# Side-chain replacements in a nanobody against an HD domain-containing protein

The target is an HD domain-containing protein from Chloroflexota, possibly a single domain of the full protein.

Target sequence: MSRGGPAIAWWRGKIGRFRGHLRSTVRPEEREELAGWLTPAQLALFEAMPVADRRHGLDVVAALRTAGHGNDRELLLAGLLHDAGKGPRVRLWHRVAWSLTERYGAWIAASARRLPGGREGLERLAHHADRSAELARAAGASERTAALIRHRAAPQDGPALEALRLADEGS

The site is mostly helical and rich in charged residues, including D130, R131, E134, R137, E143 and R150, with R152 on a loop. The binder is a nanobody (VHH).

Starting binder sequence: QLQLVESGGGLVQAGGSLRLSCTASGSAEKMGWFRQGPGKEREFVASIFVDDGDTYYVDSVKGRFTISRDNAKNTLYLQMNSLKSEDTAVYYCAANQYPGGGGFDHWGKGTRVTVSS

Predicted structure:
């Protein structure tokens, strides 16, 4: 039988991502590298994100570079900033409830929404892409970057969007 | 279906102020202002989410421009203070009518703002 099965593989991925959030760091040389290609406004937006989201954004950029997209700065920027709109109202328990909802059904999200701050946090998590795109626009990102953050692409940009999706899921 | 009508553009001296208005024919989830200067691509200026009033501004206008809405009149405003020649552009009202829809998918015809030295 498969050693990891689809359900076990799914859980292994979620547990790994969860542990990564708990242990997140951003090294000084990683920050310095960003200053080399981000505008000051874009760097300031990145620095305002919670450290776990900063770590995730850096990992997505690294995955995009490994997949051969290192010269596509608009795509790298979308990967870096796609979670900027989550903000401080999205707490760890919201992320856990979201993951459980994906796995076990909408009743978990319905139950979590009844808790204090539950509705606001889950709604922000559900719609963070739109707010991330607005933050990126405010920091001078192109409309293509904003579209990629919102999981949209013109037909010719489908491969870039797929690369972003894969990098996000694998990080 | 959703119609956006801008007004309030005009000629103003550097350092002056101007208020743009945009009346919407229906509801929207997000509204905003874009501008296109001579020989330039259209660029984002500011946006506002209707549900909670969150606002976003491009850095070049922060502290000088204020986006706001009058919910009763279904009207979007852009108060532009301390205007500079670089602010000369056609200003467009834009909206996204549906949650999760896309970016801005409804646009006005624009109103011209000219800032003279």
């Amino acid at each position: 039988m498969s050693r990891g099965g689809p359900a076990i593989a799914w859980w292994r991925g979620k547990i790994g991502r969860f542990r990564g959030h708990l242990r997140s760091t951003v090294r000084p040389e990683e920050r310095e590298e960003l200053a080399g290609w981000l505008t000051p406004a874009q760097l300031a937006l990145f620095e305002a994100m919670p450290v776990a989201d900063r770590r995730h954004g850096l990992d997505v950029v690294a995955a995009l570079r490994t997949a051969g997209h290192g010269n596509d700065r608009e795509l790298l920027l979308a990967g870096l900033l796609h979670d900027a709109g989550k903000g401080p109202r999205v707490r760890l328990w919201h992320r856990v409830a979201w993951s459980l909802t994906e796995r076990y059904g909408a009743w978990i999200a319905a139950s979590a929404r009844r808790l204090p701050g539950g509705r606001e946090g889950l709604e922000r998590l559900a719609h963070h892409a739109d707010r991330s795109a607005e933050l990126a626009r405010a920091a001078g990102a192109s409309e293509r970057t904003a579209a990629l953050i919102r999981h949209r692409a013109a037909p010719q940009d489908g491969p870039a969007l797929e690369a972003l999706r894969l990098a996000d899921e694998g990080s | 279906q959703l119609q956006l009508v801008e007004s309030g553009g005009g000629l103003v001296q550097a350092g002056g102020s101007l208020r743009l208005s945009c009346t919407a024919s229906g509801s929207a989830e997000k509204m905003g202002w874009f501008r296109q200067g001579p020989g330039k691509e259209r660029e984002f200026v500011a946006s506002i989410f209707v549900d909670d009033g969150d606002t976003y501004y491009v850095d070049s206008v922060k502290g000088r421009f204020t986006i706001s809405r009058d919910n009763a009149k279904n009207t979007l405003y852009l108060q532009m203070n301390s205007l500079k020649s670089e602010d000369t552009a056609v200003y467009y009202c834009a909206a996204n009518q549906y949650p999760g829809g896309g970016g801005f998918d409804h646009w006005g015809k624009g109103t011209r703002v000219t800032v003279s030295s």

Numbering is sequential along each chain and follows no antibody convention. All structures and binding outcomes are computed predictions, with no experiment behind them. Each variant is made from, and compared with, the best design so far, called the reference.

## 1. S47→R/D51→S/Y56→D/G100→T

As for S47→R/D51→S/Y56→D/G100→T, the nanobody is predicted to end up binding far worse. In the reference, binder S47 hydrogen-bonds to target E134, D51 forms a salt bridge with target R131, Y56 rests against target E134 and L135, and G100 grazes target R150. The variant cannot be placed reliably on the target. An aspartate at position 56 could repel E134, but no single replacement can be blamed.

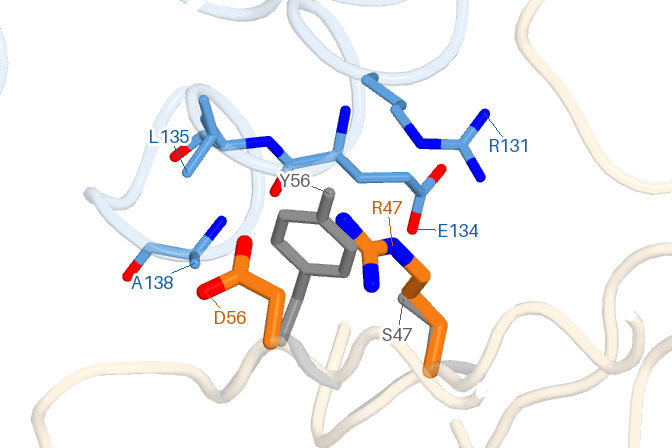
Y56→D and S47→R laid onto the reference pose near target R131, E134, L135 and A138, with old side chains gray, new ones orange and target residues blue. Only one of the repeated predictions is pictured each time, with dashes for its possible hydrogen bonds; some don't hold up in repeat predictions, and the text doesn't count them.

## 2. G103→Q

For predicted binding, G103→Q is essentially inconsequential, and it is not carried forward. Binder G103 only skims target R137 and R150, and the glutamine makes similarly marginal contact with target R137, E143, A147 and R152. There appears to be room for this side chain, but it finds no firm partner.

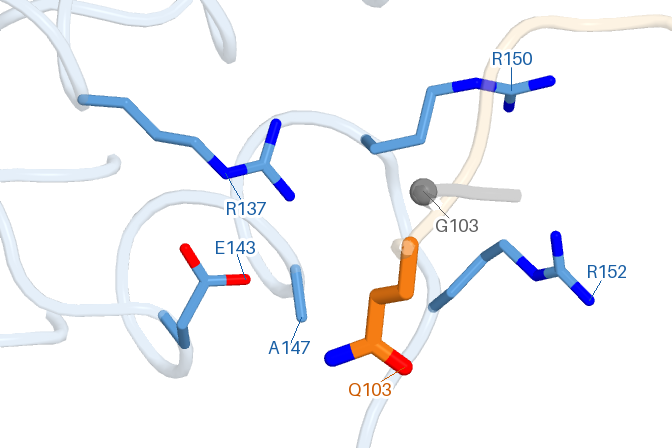
G103→Q with target R137, E143, A147, R150 and R152.

## 3. Y56→L

With Y56→L, the modelled complex seems far more loosely bound. The binder loses the ring that lies against target E134 and L135, and no dependable pose emerges. Leucine is hydrophobic but shorter and branched, which suggests that this patch needs the reach or flat face of tyrosine.

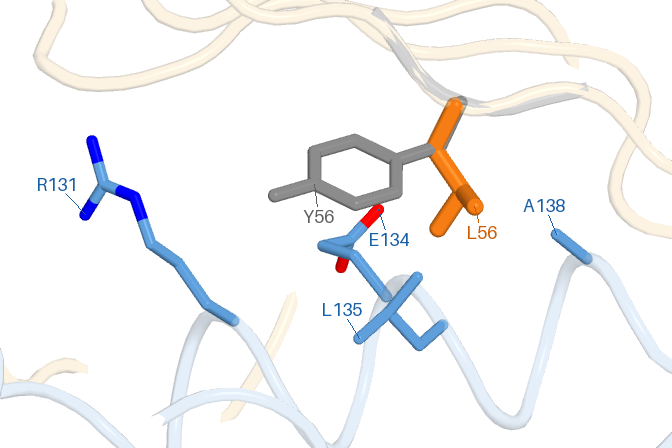
Y56→L laid onto the reference pose, with target R131, E134, L135 and A138.

## 4. S47→N/F49→H/D52→E/G103→Q

On making S47→N/F49→H/D52→E/G103→Q, predicted binding goes down sharply. In the reference, binder F49 covers target D130, R131 and E134, while S47 bonds to E134 and D52 pairs with R131. The variant's own contacts are uncertain. Because G103→Q is tolerated alone, the cause probably lies among the other replacements, which lengthen two polar side chains and make the ring smaller and more polar.

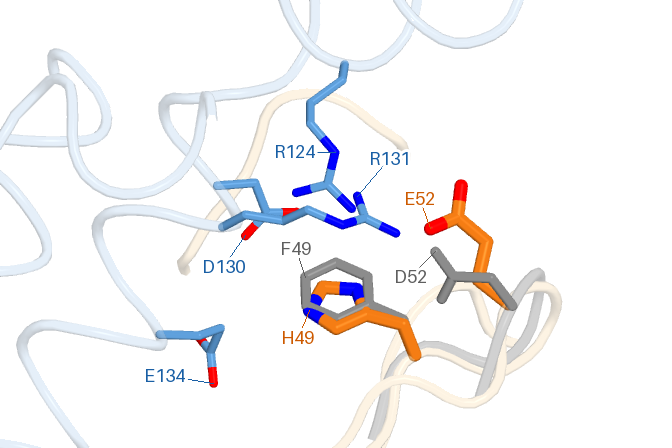
F49→H and D52→E laid onto the reference pose, with target R124, D130, R131 and E134.

## 5. K30→T/S47→D/D51→I/G102→I

For the K30→T/S47→D/D51→I/G102→I variant, expected affinity falls far below that of the reference. Binder K30 normally forms salt bridges with target D130 and E134, D51 pairs with target R131, and G102 brushes target R150 and R152. No reliable pose is found. Removing complementary charges while putting an acid at position 47, beside target E134, is a plausible combined cause.

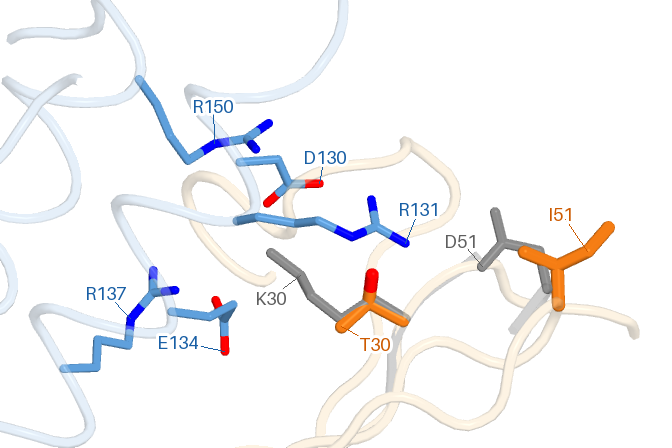
K30→T and D51→I laid onto the reference pose, with target D130, R131, E134, R137 and R150.

## 6. S47→I/D52→L/G102→L/G103→A

As for S47→I/D52→L/G102→L/G103→A, the nanobody ends up with much worse predicted binding. Nonpolar side chains cannot reproduce the hydrogen bond from binder S47 to target E134 or the salt bridge from D52 to target R131. The glycines make only glancing contact with target arginines, although replacing them may restrict the binder's CDR3 loop. The variant has no clear placement, and these effects cannot be separated.

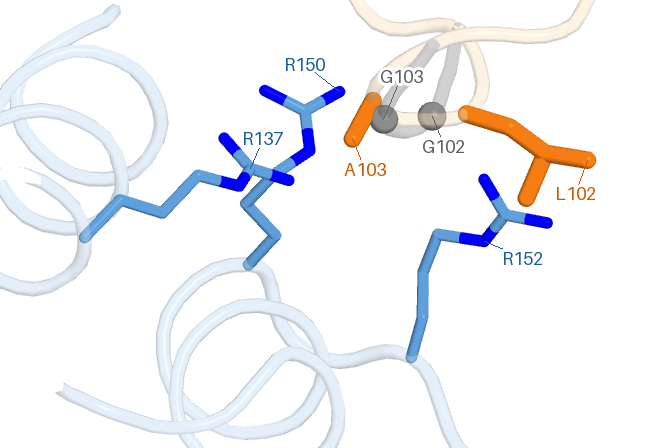
G102→L and G103→A laid onto the reference pose, with target R137, R150 and R152.

## 7. D52→L/Y56→Q/G102→W/G103→W

For computed binding, D52→L/Y56→Q/G102→W/G103→W is very harmful. The binder gives up an acid that pairs with target R131 and the ring that meets target E134 and L135, and two bulky tryptophans enter a loop that scarcely contacts the target. No convincing complex results. Given variant 3, losing Y56 might be enough, though crowding could also contribute.

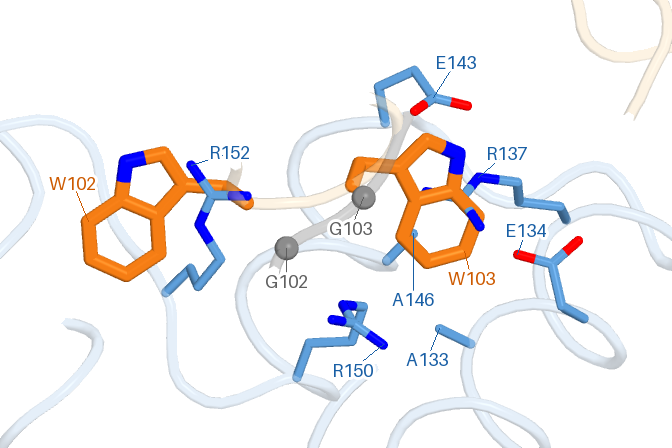
G102→W and G103→W laid onto the reference pose, with target residues including R137, E143, R150 and R152.

## 8. F104→Y

With F104→Y, the modelled complex seems more tightly bound, and this variant becomes the reference. Binder F104, in CDR3, sits against target E134 and R137. Tyrosine keeps that packing and adds a hydrogen bond to E134. The gain probably comes from offering the carboxylate a hydroxyl donor while preserving the fit of the ring.

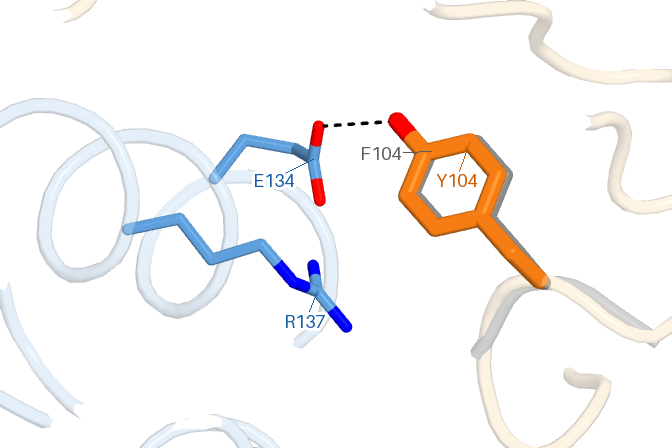
F104→Y with target E134 and R137.

## 9. F49→V

On making F49→V, predicted binding goes down steeply. The ring of binder F49 spans target D130, R131 and E134, and with valine the binder has no well-defined position. The small, branched side chain presumably cannot cover the same stretch of helix.

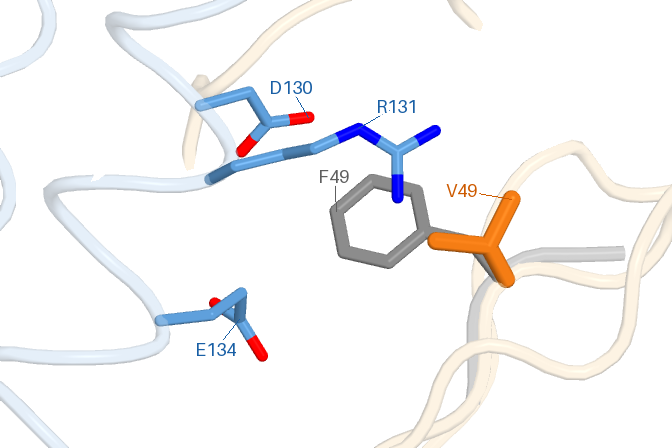
F49→V laid onto the reference pose, with target D130, R131 and E134.

## 10. F49→Y

For the F49→Y variant, computed affinity falls far below that of the reference. The ring that meets target D130, R131 and E134 is retained, yet no trustworthy pose remains. The added hydroxyl may lack room or be buried without a partner. Together with the valine result, this suggests a close fit to phenylalanine, and it shows that a replacement helpful at binder position 104 need not help elsewhere.

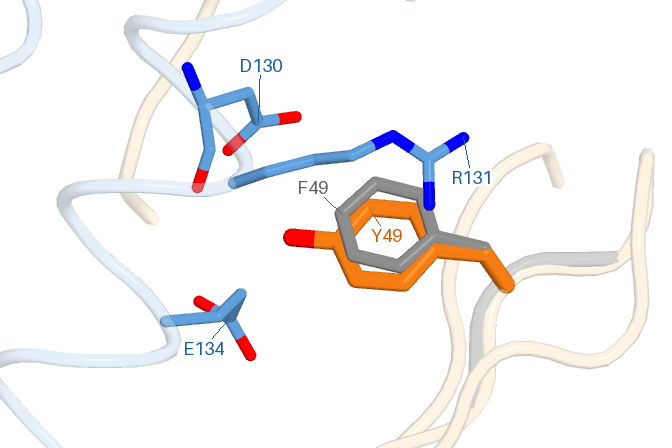
F49→Y laid onto the reference pose, with target D130, R131 and E134.

## 11. G100→R

As for G100→R, the nanobody is expected to end up binding worse. In the current reference, the backbone of binder G100 hydrogen-bonds to target R152, which the arginine merely grazes. Binder Y104 also loses its packing against target R137, although K30 is no longer close to that like charge. The loop may need glycine's flexibility, or an extra positive charge may be unwelcome near R152.

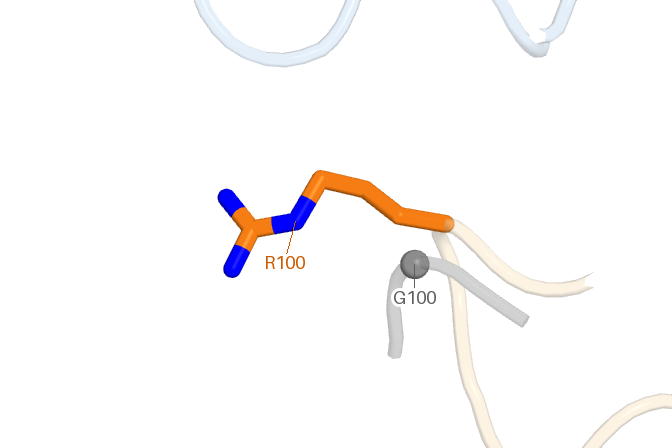
G100→R, with no target residue close enough to be drawn.

## 12. S47→P/D51→L/D54→S/G101→Y

For predicted binding, S47→P/D51→L/D54→S/G101→Y is severely harmful. In the reference, binder D51 and D54 both pair with target R131, D54 also reaches target R124, and S47 bonds to target E134. Binder G101 lightly touches target R150 and R152. The variant cannot be positioned with confidence. Lost charge pairing and a strand distorted by proline are both possible reasons.

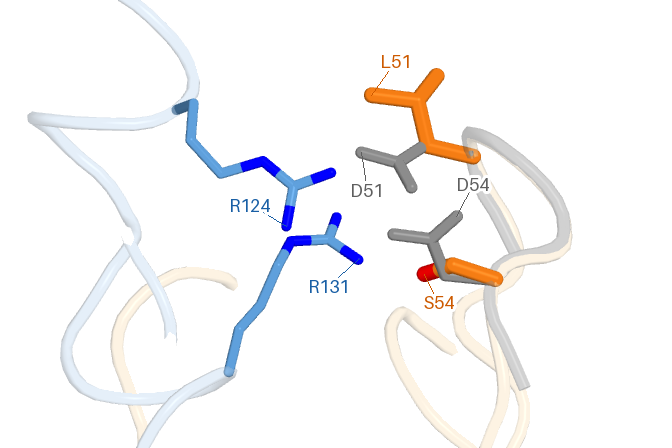
D54→S and D51→L laid onto the reference pose, with target R124 and R131.

## 13. S47→T/F49→L/D54→T/Y104→T

With S47→T/F49→L/D54→T/Y104→T, the computed complex seems much more loosely bound. Binder S47, F49 and Y104 all contact target E134 in the reference, and D54 pairs with target R124 and R131. No credible pose is obtained, possibly because two rings around E134 and a complementary charge disappear together.

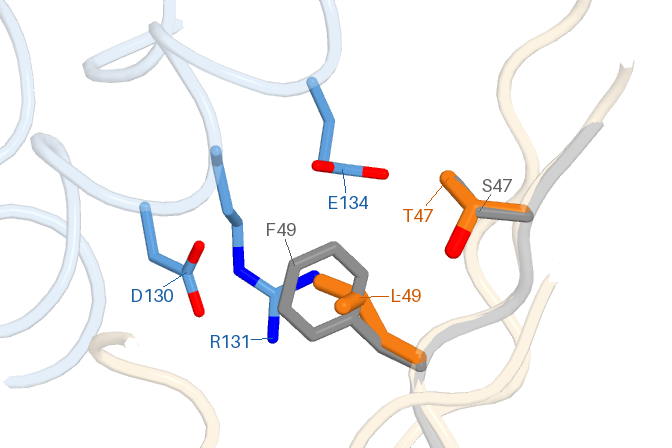
F49→L and S47→T laid onto the reference pose, with target D130, R131 and E134.

## 14. E29→Y

On making E29→Y, predicted binding goes up, giving a new reference that carries both Y29 and Y104. Binder E29, in CDR1, holds a negative charge close to target D130, whereas tyrosine packs against that residue. Binder P99 also gains packing with target H127, and the backbones of G100 and G102 gain hydrogen bonds to target D130 and R137, respectively. Relief of repulsion and these new contacts apparently outweigh the losses at binder K30, namely its salt bridge to D130 and its packing against E134.

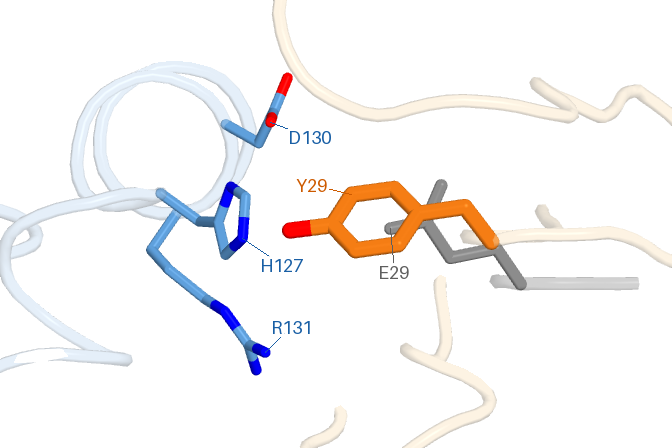
E29→Y with target H127, D130 and R131.

## 15. F49→L/D52→R/Y56→I/Y104→F

For the F49→L/D52→R/Y56→I/Y104→F variant, expected affinity falls greatly relative to the reference. The binder loses the F49 and Y56 rings that lie on the target helix, along with the Y104 hydrogen bond to target E134. Position 52 turns from a partner of target R131 into a like charge. The bound arrangement is unresolved, but the outcome agrees with the single replacements at positions 49, 56 and 104.

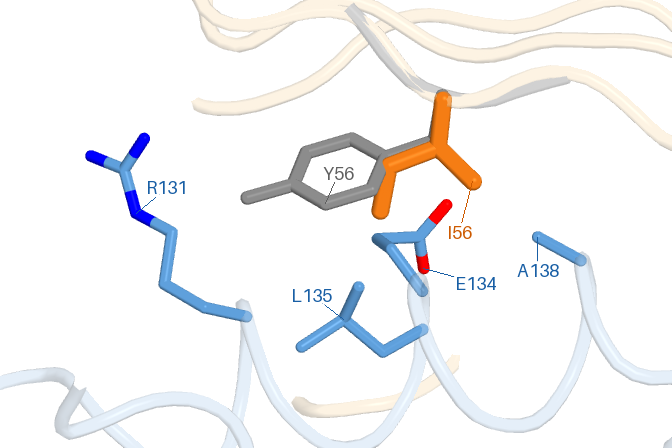
Y56→I laid onto the reference pose, with target R131, E134, L135 and A138.

## 16. D54→T

As for D54→T, the nanobody is predicted to end up binding far worse. Binder D54, in CDR2, forms salt bridges with target R124 and R131, while neutral threonine only brushes target R89 and R131. Further away, binder F34 loses its packing against target E143, and G102 its backbone hydrogen bond to target R137. The acid therefore seems to help seat the binder as a whole.

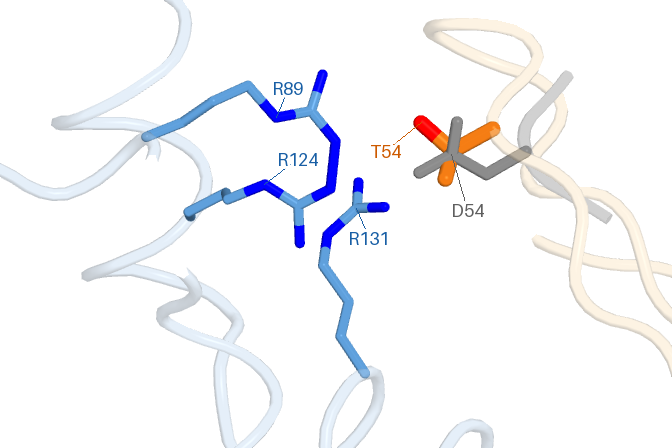
D54→T with target R89, R124 and R131.

## 17. A28→T/D51→K/N96→D/Y104→E

For modelled binding, A28→T/D51→K/N96→D/Y104→E is beneficial, and all four replacements are kept. Binder E104 trades the tyrosine's packing and hydrogen bond for a salt bridge with target R137, despite lying near the like charges of target E134 and E143. Binder position 51 loses its salt bridge to target R131 and makes no stable contact, and positions 28 and 96 have none before or after.

The pose also shifts. Binder Y29 gains packing and a hydrogen bond with target H127, and K30 again rests against target E134. The contacts of binder F34, D52 and P99 with target E143, R131 and H127, respectively, are lost. The improvement cannot be assigned to any one replacement.

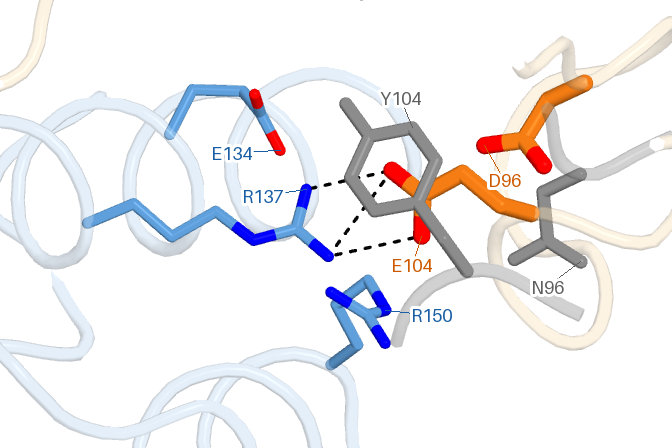
Y104→E and N96→D with target E134, R137 and R150.

## The final design and what the target favors

Variant 17 is the best design overall, with a confidently modelled interface and far better predicted binding than the start. It carries A28→T/E29→Y/D51→K/N96→D/F104→E, the glutamate superseding the intermediate Y104.

Final binder sequence: QLQLVESGGGLVQAGGSLRLSCTASGSTYKMGWFRQGPGKEREFVASIFVKDGDTYYVDSVKGRFTISRDNAKNTLYLQMNSLKSEDTAVYYCAADQYPGGGGEDHWGKGTRVTVSS

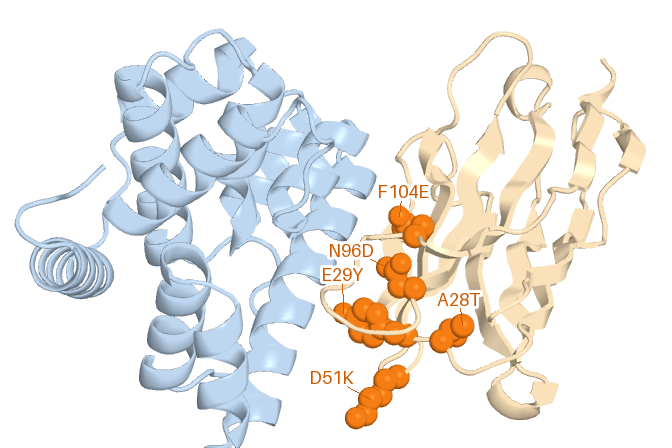
The whole final complex, with the target pale blue, the binder pale orange and side chains that differ from the start as orange spheres.

The predictions favor aromatic side chains along the target helix from H127 to L135. Binder F49 covers target H127, D130, R131 and E134, and Y56 lies against E134 and L135. At binder position 29, a tyrosine that packs and hydrogen-bonds with H127 and D130 is preferred to a glutamate. Binder F34 and F44 rest against target R137, but neither is varied.

Around these rings, the models favor complementary polar groups, most clearly the acid of binder D54 facing target R131. Binder K30 and S47 engage target E134, although they are only ever replaced alongside other residues. Position 104 can serve as a tyrosine bonding to E134 or, in the final combination, as a glutamate pairing with R137. Binder G100 and G101 reach target R152 through their backbones, and G100 also bonds to D130. The salt bridges of binder D51 and D52 are dispensable in the final pose.

The predictions argue against valine or tyrosine at binder position 49, leucine at 56, threonine at 54 and arginine at 100. Every combination that replaces S47, F49 or Y56 also fares far worse, so the favored approach is to preserve this core and vary the positions around it.